# Reading the interface between a minibinder and VapC

The target is VapC, a bacterial ribonuclease from toxin–antitoxin systems. The site considered here is a largely helical surface bordered by loops, with both nonpolar and polar side chains.

Target sequence: MIVLDTHVLVWWIGGDPKLSRKASDTIRKELPNGNLGIPAISAWEVGMLVAKGRLALGMDIDEWLNILLSVLNVTLLPLTAQAALDSTRLPGDFHGDPADRMIVATARAENAPLVTADQRIRAYRHVRTIW

Starting binder, 64 residues: MPPSEEEIKRYVESTLERLRRASPAERERILRELKAYAKAHLREFVKEVRETGDQEFALILLSL

Structure prediction before any mutation:
């Protein structure tokens, strides 16, 4: 299992060159095996970006998400009560916003590396990252 | 006239084959053509990807 943060998800689907070669290659390798997860909070973040006019999808967002989960077999990782609680008490110094903390906590709960370009998350020593 | 279901299937199959054989520059051009055509006939293309379960095509469609 690898976990994608919200920006990586959007860049991957959009074919955006901001996605690193290592991230792109890792996603390509894991996709056929059904080993891609996204945190549930990322669905909320995509929804907010669309609602605010910061992201334009070429189709209705419910259809977009349905194809992502049912055709691409991406796993939507729930925000469990334990992960939500753990997001408030992450070990070490991590000063991310609530969404970043929940994403990190979800990846930690899955014992899975997080694919992310975020420098604060990449510097955080209590989650494995790919970039 | 909107394209028939058979025309969509044929277009998808041939375009995916072209993409598999293309150079990086050729892939970019082919994807632009496909995206424009898919955007024009989105309903038909969504139906096709749901019926086939083709992940490569699904990725292209989601990227519109």
């Amino acid at each position: 299992m690898i976990v994608l943060d919200t920006h990586v998800l959007v860049w991957w689907i959009g074919g955006d060159p901001k996605l690193s070669r290592k991230a792109s290659d890792t996603i390509r390798k894991e996709l056929p095996n059904g080993n891609l997860g996204i945190p549930a909070i990322s669905a909320w973040e995509v929804g907010m970006l669309v609602a605010k006019g910061r992201l334009a999808l070429g189709m209705d967002i419910d259809e977009w998400l349905n194809i992502l989960l049912s055709v691409l077999n991406v796993t939507l990782l729930p925000l469990t009560a334990q992960a939500a609680l753990d997001s408030t008490r992450l070990p070490g110094d991590f000063h991310g916003d609530p969404a970043d903390r929940m994403i990190v906590a979800t990846a930690r709960a899955e014992n899975a590396p997080l694919v992310t370009a975020d420098q604060r998350i990449r510097a955080y020593r209590h989650v494995r990252t790919i970039w | 006239m909107p394209p028939s279901e058979e025309e969509i299937k044929r277009y998808v199959e041939s375009t995916l084959e072209r993409l598999r054989r293309a150079s990086p520059a050729e892939r970019e051009r082919i994807l632009r053509e496909l995206k424009a055509y898919a955007k024009a006939h989105l309903r038909e293309f969504v139906k096709e990807v749901r019926e086939t379960g083709d992940q490569e095509f699904a990725l292209i469609l989601l990227s519109l």

All structures and outcomes here are computed, so every effect on binding is a prediction that no experiment has checked. Each candidate is made from, and compared with, the best design so far, called the parent sequence. Replacements are always in the binder.

## Helix 3 and the loops

Problem: How does L42F/V49W fare, with two aromatic side chains in helix 3?

Solution: It ranks far lower than the parent sequence. Binder L42 originally rests against target M59, and binder V49 against target V71. The candidate has no reliable modelled placement, so its contacts are unknown. The rings may be too bulky, but neither can be blamed individually.

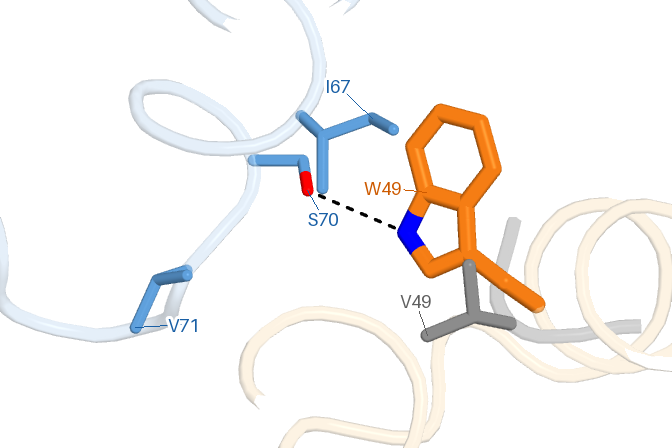
V49W beside target I67, S70 and V71, with the old side chain gray, the new one orange and target residues blue. These views use one predicted model apiece and draw its polar contacts as dashes; the text follows the consensus of the predictions, so the two can differ.

Problem: What follows from the loop replacements G53L/L64Y?

Solution: The candidate underperforms badly in silico. Binder G53 and L64 only graze target V71 and G58, respectively, and no dependable complex emerges after the change. Such light contacts do not explain the drop, though losing a flexible glycine might strain its loop.

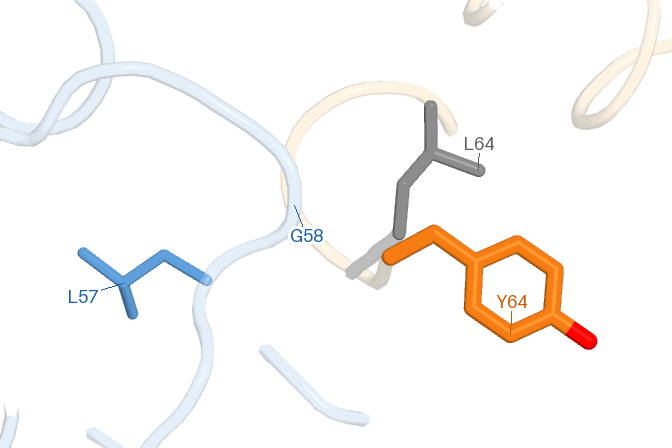
L64Y near target L57 and G58.

Problem: What do two histidines, V46H/L64H, do?

Solution: They make the design far inferior by the score. Binder V46, in helix 3, lies against target E63 and I67, while the terminal L64 brushes target G58. The candidate's position on the target is uncertain. A polar ring may suit target I67 poorly, although the pair does not isolate that effect.

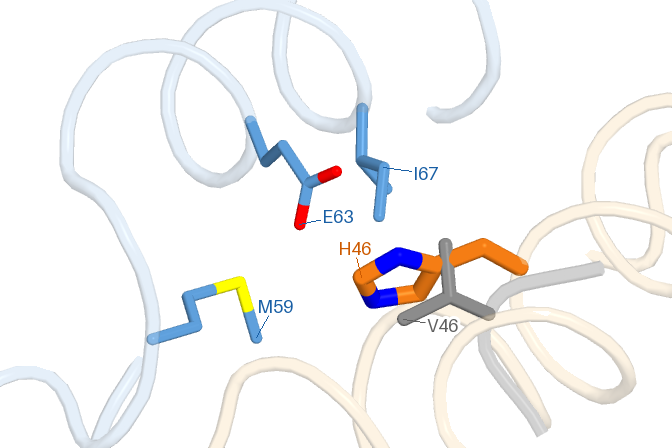
V46H with target M59, E63 and I67.

## The faces of helices 3 and 4

Problem: How does Q55R, which adds a positive charge to helix 4, compare?

Solution: It ranks about level, and the parent sequence stays. Binder Q55 hydrogen-bonds to the backbone of target V71 and L72 and leans on L72. Arginine loses those bonds but keeps the L72 contact and reaches target L31 and P32, which may compensate.

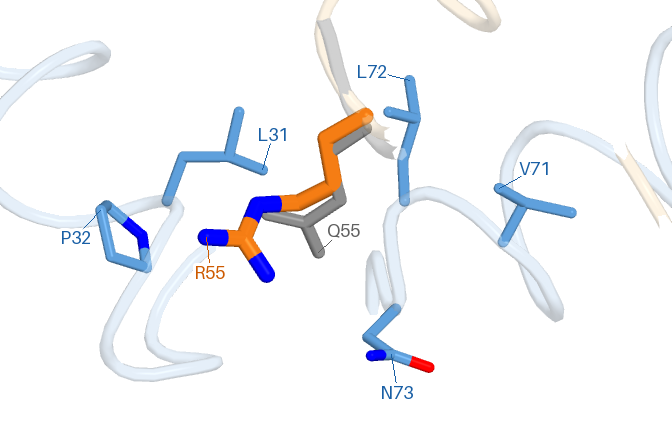
Q55R among target L31, P32, V71 and L72.

Problem: What does one extra carbon in helix 3, through V46I, change?

Solution: The candidate ranks higher and becomes the parent sequence. Isoleucine meets the same target residues as valine, E63 and I67. With no new partner, a plausible explanation is that the slightly larger nonpolar side chain fills the existing space more completely.

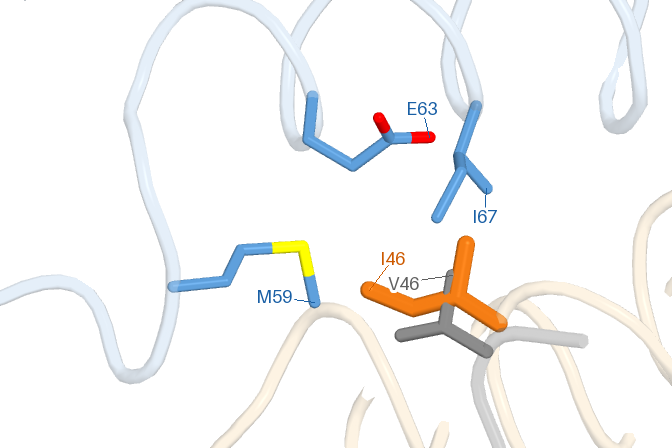
V46I beside target M59, E63 and I67.

Problem: With binder I46 in place, how does Q55R fare?

Solution: The ranking hardly moves, and the replacement is set aside. Arginine gives up glutamine's hydrogen bond to the target V71 backbone while staying against target L72. Binder V49 also gains contact with V71. The hydrogen bond appears dispensable here.

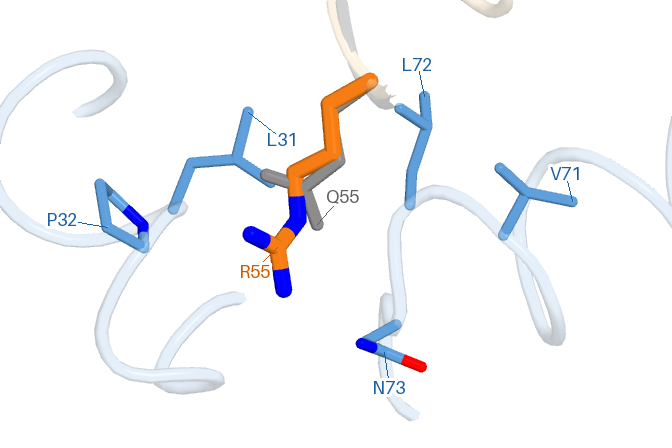
Q55R near target V71, L72 and N73.

Problem: What comes of A40I/R50K, in helices 2 and 3?

Solution: The pair outperforms the parent sequence in silico, and both replacements carry forward. Binder K50, like arginine before it, forms a salt bridge with target E63 and a hydrogen bond to target N66. Binder position 40 has no consistent target contact either way. These unchanged contacts leave the gain unexplained, and neither replacement can take sole credit.

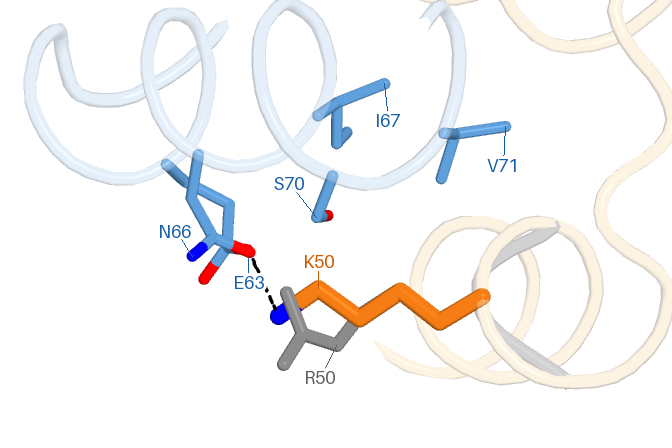
R50K with target E63, N66 and I67.

## Around target M59, W64 and L72

Problem: How does the design respond to L62Y in helix 4?

Solution: It ranks far lower. Binder L62 nestles among target I13, M59, W64, I67, L68 and L72, with a backbone hydrogen bond to W64. Tyrosine keeps these neighbours and hydrogen-bonds to the backbone of W64 and L68.

Elsewhere, binder V49, L59 and L61 gain contacts with target V71, I13 and M59, respectively. However, binder L42 leaves target M59, binder I46 leaves target I67, and binder K50 loses its bond to target N66. The larger ring seems to shift how the helices sit, so new contacts need not mean a better fit.

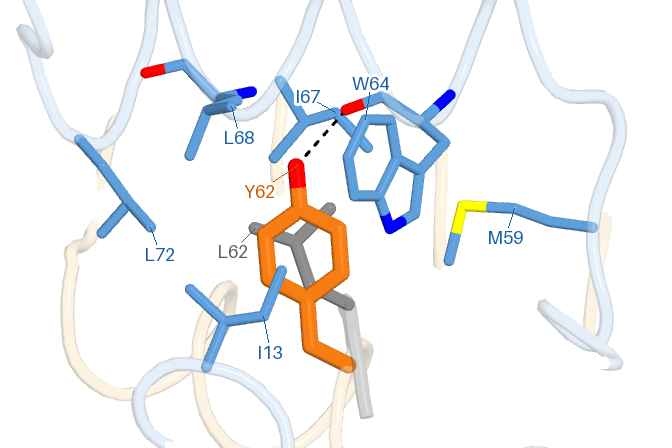
L62Y amid target I13, M59, W64, I67, L68 and L72.

Problem: Where does L42I/D54E, in helix 3 and the following loop, rank?

Solution: It roughly ties with the parent sequence, which is retained. Isoleucine preserves leucine's contact with target M59, and binder I46 now touches M59 too. Glutamate, like aspartate, only skims target V71. Both replacements conserve side-chain chemistry, which may explain the similar result.

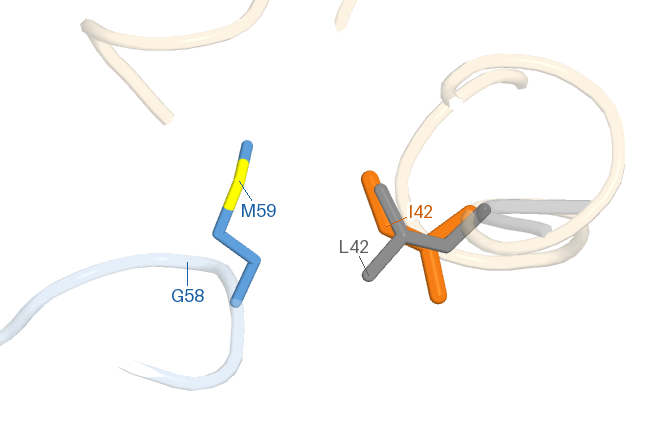
L42I beside target G58 and M59.

Problem: What is the effect of L42T/Q55W?

Solution: By the score, this candidate is greatly inferior. The smaller, more polar threonine scarcely reaches target M59, where leucine had rested. Tryptophan contacts target L31 but loses glutamine's bond to the target V71 backbone and its contact with target L72. Either change, or both, could account for the drop.

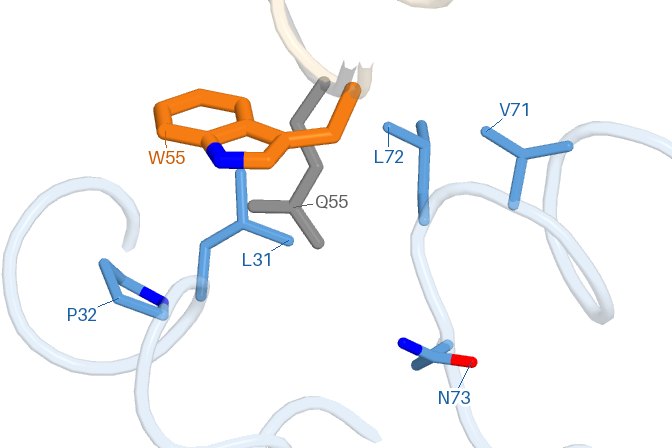
Q55W near target L31, P32, V71 and L72.

Problem: How does L42P/L62H fare, with one replacement each in helices 3 and 4?

Solution: It falls far below the parent sequence in rank. Binder L42 had met target M59, and binder L62 the nonpolar cluster around target W64, but the candidate cannot be placed with confidence. Proline tends to disrupt helices, and burying a polar histidine is often costly, so both are plausible causes.

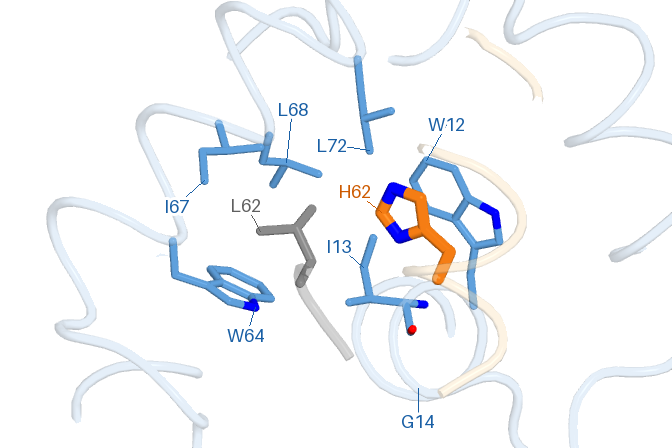
L62H, overlaid on the earlier design's pose, with target I13, W64, I67 and L68.

Problem: What happens with D54L/L59A, in the loop and helix 4?

Solution: The candidate underperforms by a wide margin in silico. Binder L59 lies against target W12 and L72, whereas alanine keeps only a faint touch on L72. Leucine at binder position 54 remains as marginal to target V71 as aspartate was. Lost nonpolar packing is a likely cause, though removing the loop's charge may also matter.

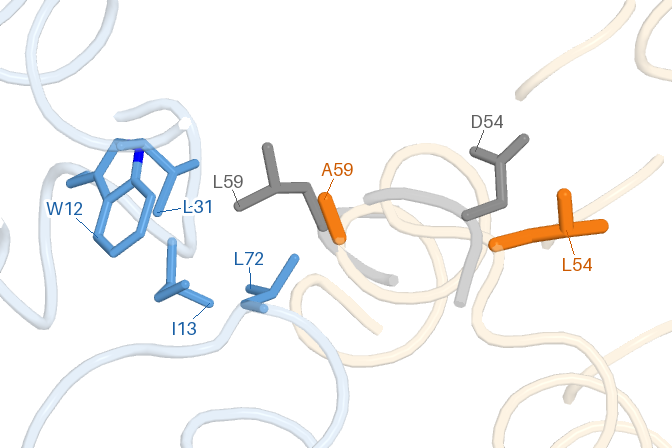
D54L/L59A with target W12, I13, L31 and L72.

## The polar side chains of helices 3 and 4

Problem: How does Q55R compare now that the parent sequence carries I40, I46 and K50?

Solution: It again ranks about the same and is not kept. Arginine loses the hydrogen bond to the target V71 backbone, retains target L72 and adds target L31. Its long side chain appears to offer an even trade in each background.

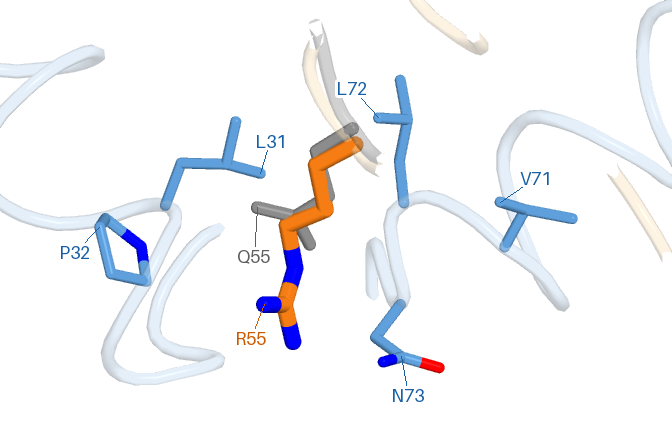
Q55R alongside target L31, V71 and L72.

Problem: What does R43K/K50H do in helix 3?

Solution: This candidate is superior by the score and becomes the parent sequence. Binder K50 had a salt bridge to target E63 and a hydrogen bond to target N66. Histidine instead hydrogen-bonds to E63 and rests on target I67, which binder I46 no longer contacts.

A ring that offers both polar atoms and a packing surface may suit this boundary between charged and nonpolar residues. Binder position 43 has no stable target contact before or after, but its contribution cannot be excluded.

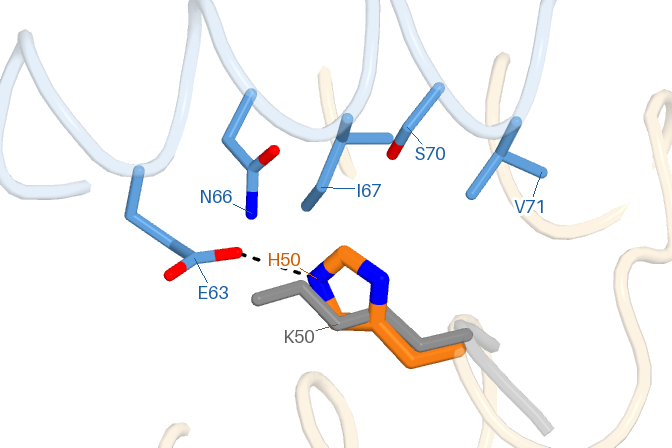
K50H beside target E63, N66 and I67.

## Along helix 4

Problem: With binder K43 and H50 in place, how does L62Y fare?

Solution: It ranks far lower here too. Leucine had occupied the cluster that includes target I13, W64 and L68, and this time tyrosine yields no trustworthy arrangement of the complex. Because the replacement is made alone, the drop traces to position 62, probably reflecting the ring's size or its polar hydroxyl.

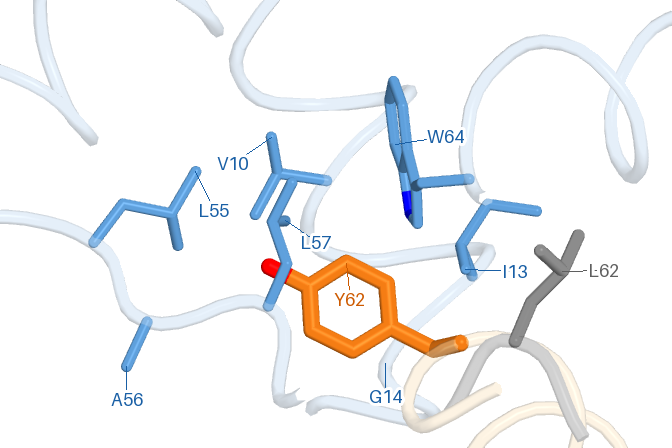
L62Y with target V10, I13, L57 and W64.

Problem: What results from A58Y/S63F?

Solution: The design is far inferior by the score. Binder A58 sits against target V71 and L72, while binder S63 lightly brushes target I13 and G14. The new complex is too uncertain to read. Small side chains may let helix 4 approach closely, but the two effects are not separated.

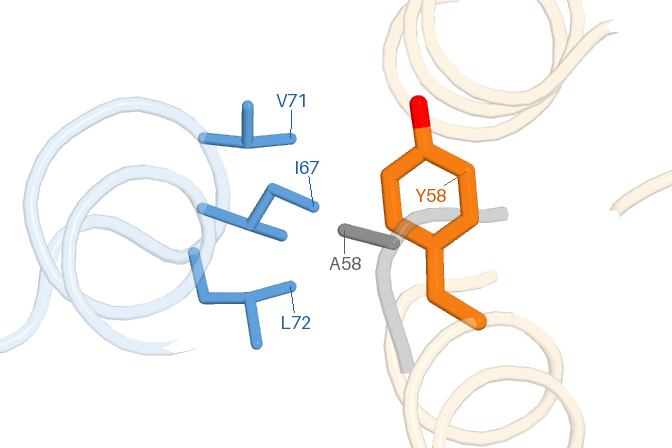
A58Y near target I67, V71 and L72.

Problem: Where does L62W/S63Y place the design?

Solution: It underperforms the parent sequence severely in silico. The replacements remove the leucine seated by target W64 and the serine skirting target I13 and G14, and no reliable placement results. Crowding would agree with the L62Y results, although binder Y63 could contribute as well.

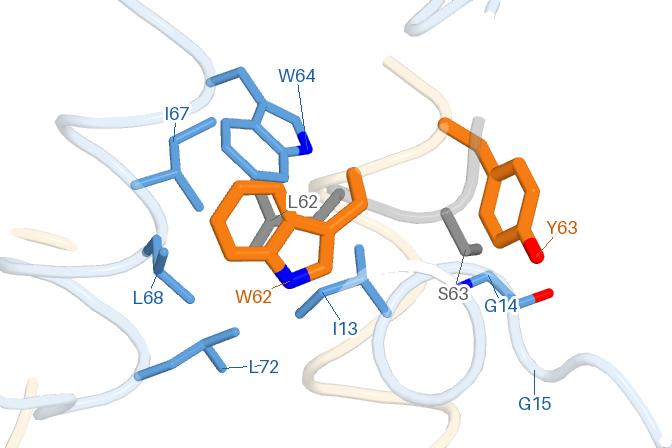
L62W/S63Y among target I13, G14, W64 and L68.

## The whole interface

The best design is the R43K/K50H candidate. Relative to the start it carries A40I/R43K/V46I/R50H and ranks far higher, and its interface is predicted with confidence.

Final sequence: MPPSEEEIKRYVESTLERLRRASPAERERILRELKAYAKIHLKEFIKEVHETGDQEFALILLSL

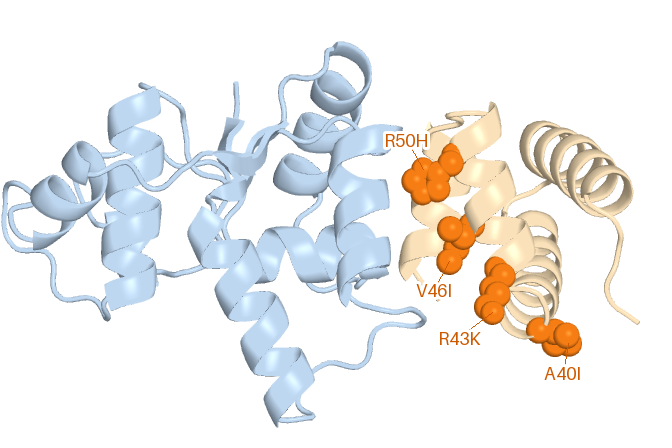
The final complex, with the target pale blue, the binder pale orange and side chains that differ from the start as orange spheres.

The predictions favor a nonpolar face on helix 4, with binder L62 in the cluster around target W64, binder L59 against target W12 and L72, and a small binder A58 beside target V71 and L72. The evidence is most direct for L62. Binder position 55 accepts glutamine or arginine about equally.

On helix 3, they favor leucine or isoleucine at position 42 against target M59, isoleucine at 46 beside target E63, and the retained valine at 49, now against target I67. At position 50, the best design has a histidine that meets both E63 and I67, though it is only tested together with K43.

The clearest thing to avoid, by these predictions, is tyrosine at binder position 62. Paired replacements also caution, less directly, against histidine or tryptophan there, large aromatics at 42, 49, 55, 58 or 63, threonine or proline at 42, and alanine at 59.